Mutating an antibody Fv against ribosomal protein uS19c

The target was the small ribosomal subunit protein uS19c from the Heliantheae alliance.

Target sequence: MAPLINRFPFVANHLKRMITKLNANDEKHVIKSWSRASMIIPEMVGHRIAIHNGKKHRPIQIKDAMVGHKLGEFALTRARKPQKQQNVKKPGKKK

Starting Fv, with each chain numbered sequentially: VH: QVQLVQSGAEVKKPGSSVKVSCKASGGTFSDAVINWVRQAPGQGLEWMGGIDPEDGTPNYAQKFQGRVTITADKSTSTAYMELSSLRSEDTAVYYCARTPLTENPLSQFLDVWGQGTTVTVSS VL: QSVLTQPPSASGTPGQRVTISCSGSSSNFRGSLINWYQQLPGTAPKLLIYDSNKRASGVPDRFSGSKSGTSASLAISGLQSEDEADYYCAAPNYLLKSGVFGGGIKLTVL

The two are predicted to dock like this:
């Protein structure tokens, strides 16, 4: 990305075209893509996107919690659970 | 603190054009996208387009594509919106508003608004 | 591109808590960052809430925003007469690098 400041998320053109078409027609076909660098945007939520992981396209259901992540974060070559931070409650400030 | 000061009210005839200016002061002009939003009498807000002053790249709402031209002059910290082929339904208050740069590209809000420019198109 | 729906009006009395709603027509709304603007009579709009739940600088903490499912809410606690205004929700359109406003809601303070 050019300087630290981003104007709008990067989304590969083929993804823009497919999401635009499917949303206009209210369709839910699986979208194939090689773009691991595309950011997940709200317009993608509810679609299935099959991201190429180097061997095959693995379909994922796009959920709202994924928005802001890149598609490549979900295109693992092996079945592996992402490590999730637990909700860690720190000792709070004294009142 | 950033202020956006717009040019004064205009009365125009149908078929003509209007050009509204928006001058930024108290901040950095190139650190924000300048948006144009209009409001017809008694009606809601309608986004028209915007421009990134850094590279001069405009975006337009489809409704206005072909009639609106948005430009920016970095040397004067001024953005312009020109609307052509005016009709009576173009009578509205025209606002400029800025979208500040953030590290989150999903964050797209209008934090500072100009005072508005009333454009009246009378037949 | 998303359509944002707001009721045309709402009312409350001083000191009351009121909630103003905004709903999206599609699953796209779930991941959207919703902004809220206040427009006092005869004035330019003013940012109240950005990114669904963050208060803009200088906005009192009696204003709060939230989003759940296909609905976003602006809550105003301790309602005051100066809160009588039009309130607009808005969302970006990331495909078109644009935005859309809800139709606005007129809040009357009785």
């Amino acid at each position: 990305m050019a300087p630290l400041i981003n104007r709008f998320p990067f989304v590969a053109n083929h993804l823009k075209r497919m999401i635009t078409k499917l949303n206009a027609n209210d369709e839910k076909h699986v979208i194939k893509s090689w773009s691991r660098a595309s950011m997940i945007i709200p317009e993608m939520v509810g679609h299935r996107i099959a991201i190429h992981n180097g061997k095959k396209h693995r379909p994922i259901q796009i959920k709202d919690a994924m928005v802001g992540h890149k598609l490549g974060e979900f295109a693992l070559t092996r079945a592996r659970k992402p490590q999730k931070q637990q909700n860690v409650k720190k000792p709070g400030k004294k009142k | 603190q950033v202020q956006l000061v717009q040019s004064g009210a205009e009365v125009k005839k149908p078929g003509s054009s209007v050009k509204v200016s928006c001058k930024a002061s108290g901040g950095t002009f190139s650190d924000a996208v300048i948006n144009w939003v209009r409001q017809a009498p008694g009606q809601g807000l309608e986004w028209m387009g915007g421009i990134d002053p850094e590279d001069g790249t405009p975006n337009y709402a489809q409704k206005f594509q072909g009639r609106v031209t948005i430009t920016a002059d970095k040397s004067t910290s001024t953005a312009y919106m020109e609307l052509s082929s005016l009709r009576s339904e173009d009578t509205a208050v025209y606002y400029c508003a800025r979208t500040p740069l953030t590290e989150n590209p999903l964050s797209q809000f209008l934090d500072v608004w100009g005072q508005g420019t009333t454009v009246t198109v009378s037949s | 591109q998303s359509v944002l729906t707001q009721p045309p009006s709402a009312s409350g009395t001083p000191g009351q808590r009121v909630t103003i709603s905004c709903s999206g027509s599609s699953s796209n709304f779930r991941g959207s960052l919703i902004n809220w603007y206040q427009q006092l009579p005869g004035t330019a709009p003013k940012l109240l809430i950005y990114d669904s739940n963050k208060r803009a600088s200088g906005v009192p903490d009696r204003f709060s925003g939230s989003k759940s499912g296909t609905s976003a809410s602006l809550a105003i606690s301790g309602l005051q007469s100066e809160d009588e205004a039009d309130y607009y929700c808005a969302a970006p359109n990331y495909l078109l690098k644009s935005g859309v406003f809800g139709g606005g809601i007129k809040l009357t303070v009785l």

All structures and binding outcomes described here were computed, not measured.

The first variant, VL N93H/Y94K, was a far poorer predicted binder than the starting design. In CDR-L3, VL Y94 had rested against target F8, P9, I41, P42 and E43, with a hydrogen bond from its backbone to E43, while VL N93 only grazed the target. The variant could not be placed reliably, so its contacts were unknown. Lysine was plausibly a poor match for that largely nonpolar patch, though the histidine may also have contributed.

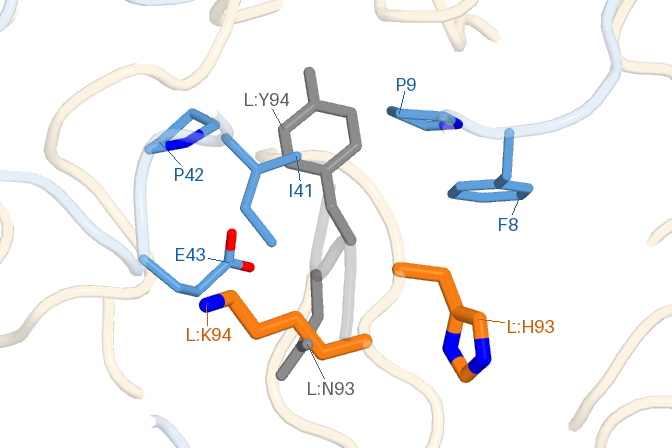
VL N93H/Y94K laid onto the earlier design's pose near target F8, P9, I41, P42 and E43, with old side chains gray, new ones orange and target residues blue. In every panel, a dashed line is a polar contact in that particular model; only those that persist from model to model count as bonds in the text.

VH L101F, in CDR-H3, left computed binding about the same. Phenylalanine lay against target R7 just as leucine had, and nearby VH P105 lost its contact with target N6. The ring found no new partner, and the starting design remained the current lead.

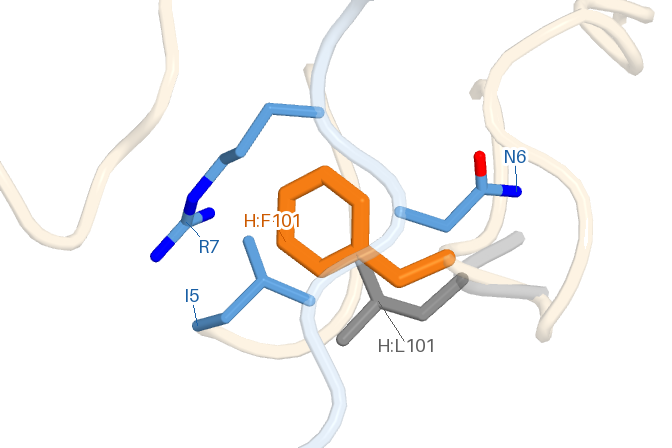
VH L101F beside target I5, N6 and R7.

VH D31E with VL Y94V ranked lower. Valine kept the backbone hydrogen bond to target E43 and the contacts with P9, I41 and P42, but no longer packed against F8 or E43. VH Q108 also lost its hold on target R7 and F8, although VL N28 and L95 picked up contacts. The new glutamate in CDR-H1 only brushed target R7. Valine may have been too small to cover the patch, even though it was nonpolar.

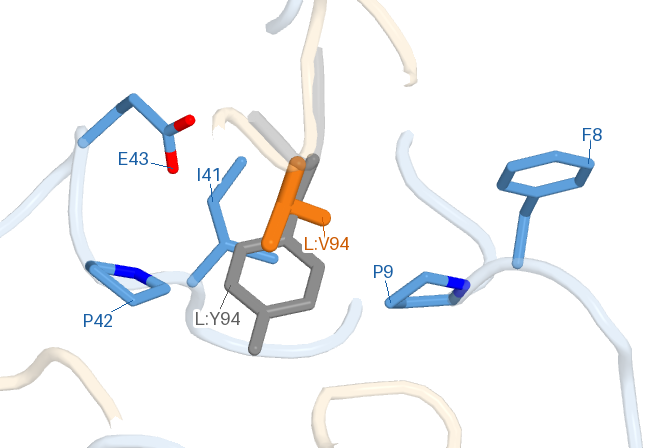
VL Y94V with target F8, P9, I41, P42 and E43.

With VH Q108L and VL R30L, computed binding went down sharply. VH Q108, in CDR-H3, had hydrogen bonded to the backbone of target R7 and leaned on F8, while VL R30, in CDR-L1, had sat against target D64. Leucine could supply neither the hydrogen bond nor a positive charge near the aspartate. No dependable model of the complex emerged, and the cost could not be assigned to either mutation.

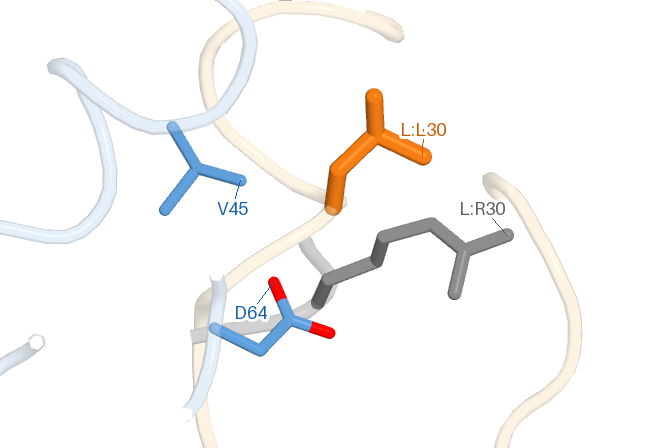
VL R30L near target V45 and D64.

VL R30H/Y94E ranked far below the current lead. It removed the arginine beside target D64 and the tyrosine spanning target F8, P9, I41, P42 and E43, and its position on the target was uncertain. Glutamate might have been repelled by target E43, but the variant with lysine had also fared badly, so loss of the aromatic ring was the simpler shared explanation.

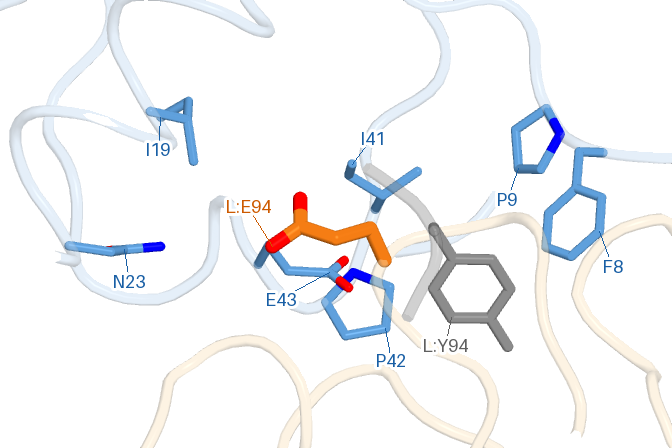
VL Y94E laid onto the earlier design's pose, with target residues including F8, P9, I41, P42 and E43.

Pairing VH S30E with VL R30N gave a poorer predicted binder. VH S30 had only skimmed target R7, whereas the glutamate hydrogen bonded to it through its own backbone. The VL asparagine stayed against target D64 and also reached V45. These added contacts did not explain the decline, though removing a positive charge near target D64 may have mattered.

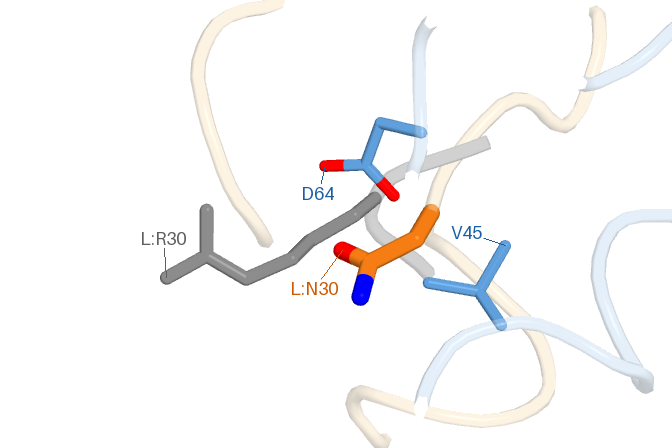
VL R30N beside target V45 and D64.

VL N93R/L95F was expected to hurt binding badly. VL L95 had nestled among target K16, I19, I41 and E43, with VL N93 at the fringe of target F8 and E43. The variant had no trustworthy placement. Larger side chains on both sides of VL Y94 may have crowded CDR-L3, but neither was tested alone.

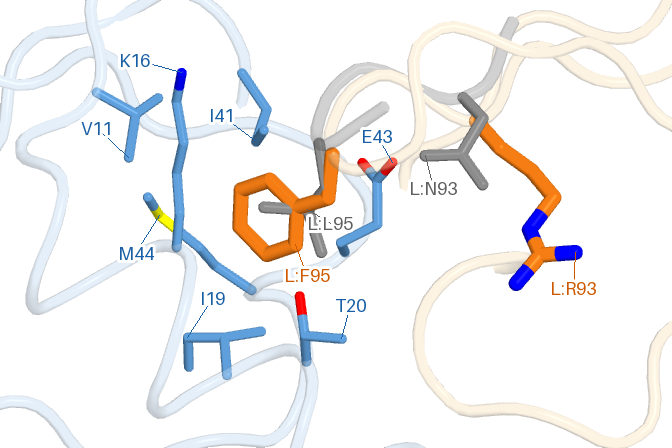
VL N93R/L95F among target residues including K16, I19, T20, I41 and E43.

VL S32Y was a better predicted binder and became the current lead. The serine in CDR-L1 had hardly reached target P42. Tyrosine lay against both P42 and E43 and hydrogen bonded to E43. Nearby, VL N28 gained packing against target P42 and a hydrogen bond to its backbone, while VH P105 lost contact with target F8. As the only mutation, the tyrosine earned the credit, probably because aromatic rings sit well on proline and a hydroxyl can pair with glutamate.

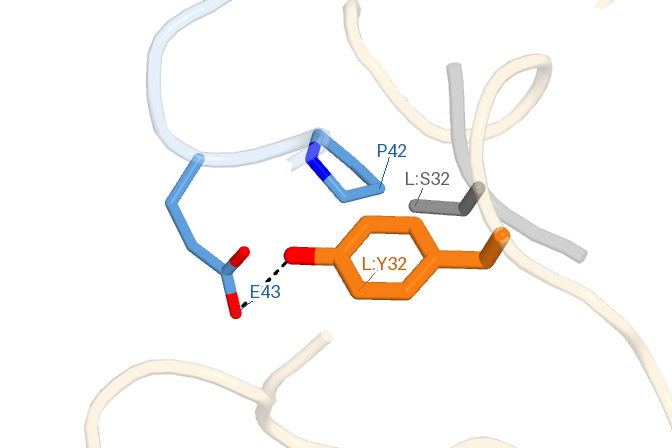
VL S32Y with target P42 and E43.

Adding VH D31Y and VL Y94K to that lead sent computed binding far down. VH D31 had made no lasting contact, whereas VL Y94 had been central to the interface, and the new complex could not be modelled with confidence. Lysine at VL 94 had now accompanied a large drop with different partner mutations, which pointed to the lost tyrosine as the likely cause.

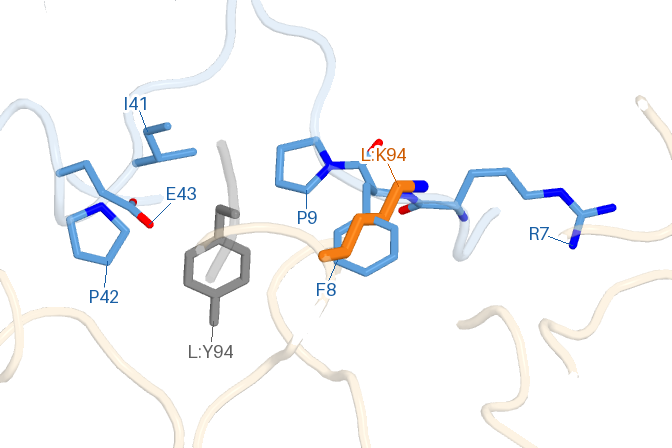
VL Y94K laid onto the earlier design's pose near target R7, F8, P9, I41, P42 and E43.

VH E54K with VL P92A ranked higher, and both mutations were carried forward. VH 54, in CDR-H2, stayed at the edge of target R7 whichever charge it bore. VL A92 made a glancing contact with target E43 where proline had made no steady one, and VH P105 regained target F8. Replacing proline may have let CDR-L3 settle differently, but the contacts offered little explanation and singled out neither mutation.

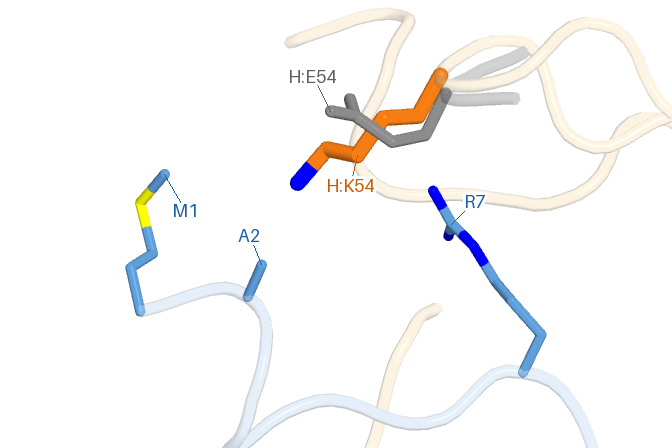
VH E54K near target M1, A2 and R7.

The combination of VH Q108S and VL S98L was a much poorer predicted binder. Serine lost the glutamine's hydrogen bond to the target R7 backbone and its contact with F8, and VH P105 came away from target F8 and P9. VL 98, in CDR-L3, only grazed target F8 before and after. The pattern suggested that serine was too short to hold CDR-H3 against this stretch, although an indirect effect of the leucine remained possible.

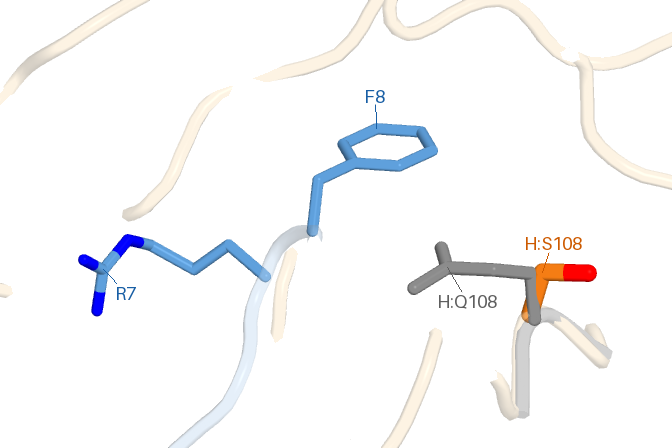
VH Q108S with target R7 and F8.

VH E103K made little difference to the ranking and was not kept. The CDR-H3 glutamate had brushed target L4, and lysine made no consistent contact. Elsewhere, VL L95 gained target T20. Tolerance of a charge reversal suggested that VH 103 contributed little to the interface.

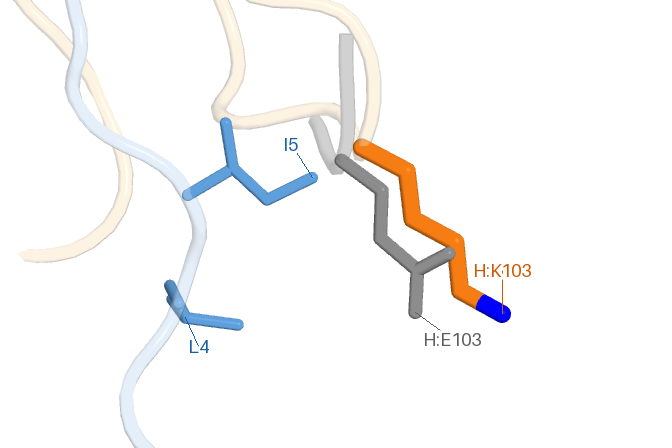
VH E103K near target L4 and I5.

With VL G31A/G99L, computed binding went up, making this variant the current lead. In CDR-L1, VL G31 had made only faint contact with target P42, D64 and V67, whereas alanine settled against P42. VL 99 had no steady target contact as either residue. The gain came even though VH P105 lost target N6 and VH L106 lost target M39. The added methyl group may have filled a small gap, or replacing either glycine may have steadied a loop.

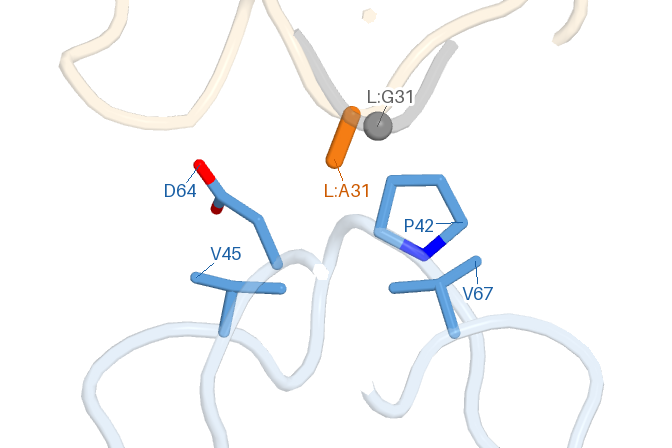
VL G31A with target P42, V45, D64 and V67.

VH E103K together with VL N28K ranked about level with the current lead, which stayed in place. VL N28 had hydrogen bonded to the backbone of target P42 and touched V45. Lysine instead bonded to the V45 backbone and lay against target E43, apparently an even trade. VH K103 made only a passing contact with target L4.

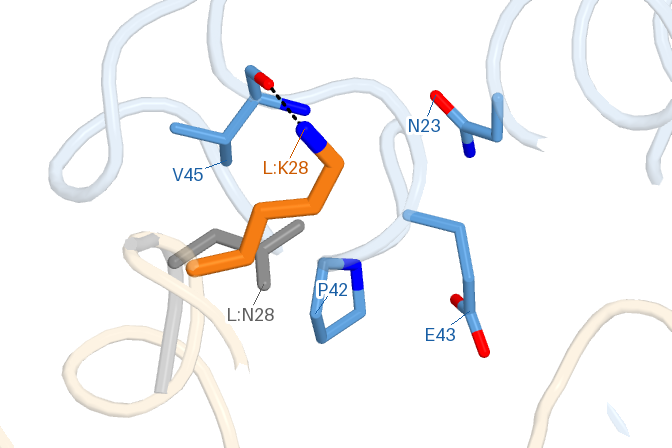
VL N28K among target N23, P42, E43 and V45.

VH L101Y/Q108M was expected neither to help nor to hurt, and was not adopted. By now VH L101 rested on target L4 and I5, and tyrosine kept only L4. Methionine gave up the glutamine's hydrogen bond but lay along target R7 and F8, while VH P105 lost target P9. Set beside the leucine and serine variants, this suggested that a long, unbranched side chain at VH 108 mattered more than the hydrogen bond, unless the tyrosine was offsetting a loss.

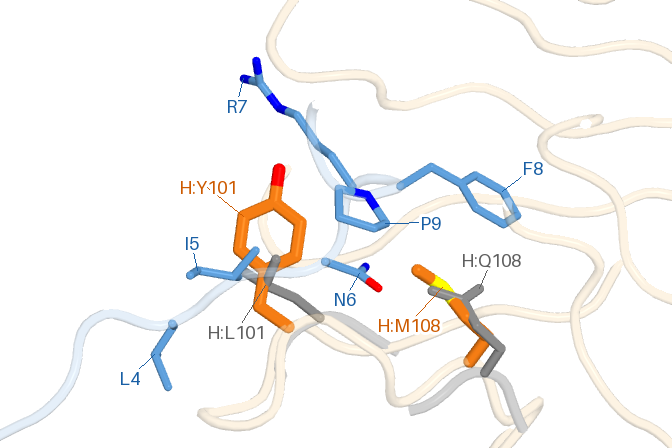
VH L101Y/Q108M along target L4 through P9.

VL Y32W/L95Q lowered computed binding. Tryptophan still covered target P42 and E43 but lacked the tyrosine's hydrogen bond to E43. Glutamine at VL 95 formed hydrogen bonds with target T20, the K16 backbone and, through its own backbone, E43, yet lost the leucine's packing against K16, I19, T20 and I41. The new polar contacts apparently did not repay those losses, and either mutation could have been responsible.

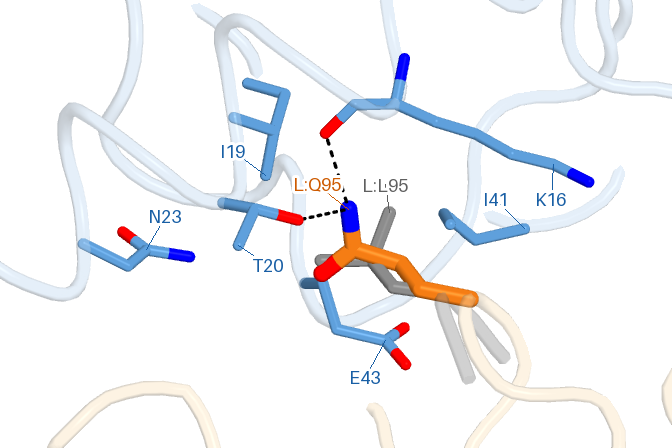
VL L95Q among target K16, I19, T20, N23, I41 and E43.

The best design overall carried VH E54K and VL G31A/S32Y/P92A/G99L. It was a far better predicted binder than the starting Fv, and its interface was modelled with confidence.

Final sequence: VH: QVQLVQSGAEVKKPGSSVKVSCKASGGTFSDAVINWVRQAPGQGLEWMGGIDPKDGTPNYAQKFQGRVTITADKSTSTAYMELSSLRSEDTAVYYCARTPLTENPLSQFLDVWGQGTTVTVSS VL: QSVLTQPPSASGTPGQRVTISCSGSSSNFRAYLINWYQQLPGTAPKLLIYDSNKRASGVPDRFSGSKSGTSASLAISGLQSEDEADYYCAAANYLLKSLVFGGGIKLTVL

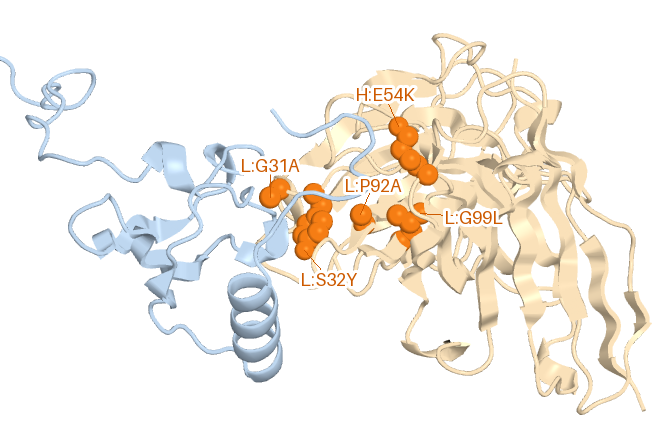
The whole final complex, with the target pale blue, the binder pale orange and the side chains that differ from the start as orange spheres.

The predictions favored a binder that covered target F8, P9, I41 and P42 with aromatic and nonpolar side chains while hydrogen bonding to target E43. In CDR-L3, that meant tyrosine at VL 94 across the patch and leucine at VL 95 against the target's helical residues K16, I19 and T20. In CDR-L1, it meant tyrosine at VL 32, the only gain traced to a single mutation, with a small alanine at VL 31 against target P42. Arginine also appeared preferred at VL 30, where it formed a salt bridge with target D64 in the final model. In CDR-H3, the models favored a long side chain at VH 108, glutamine or perhaps methionine, reaching target R7 and F8. VH P105 and L106, never mutated, added nonpolar contacts around target P9.

The predictions argued against charged or small residues at VL 94, short or branched ones at VH 108, bulkier or polar ones at VL 95, and removal of VL R30, though each of these lessons came from paired mutations. Aromatic rings at VH 101 and lysines at VH 103 or VL 28 brought no evident benefit, and extra hydrogen bonds were not enough to raise computed binding when close nonpolar packing was lost.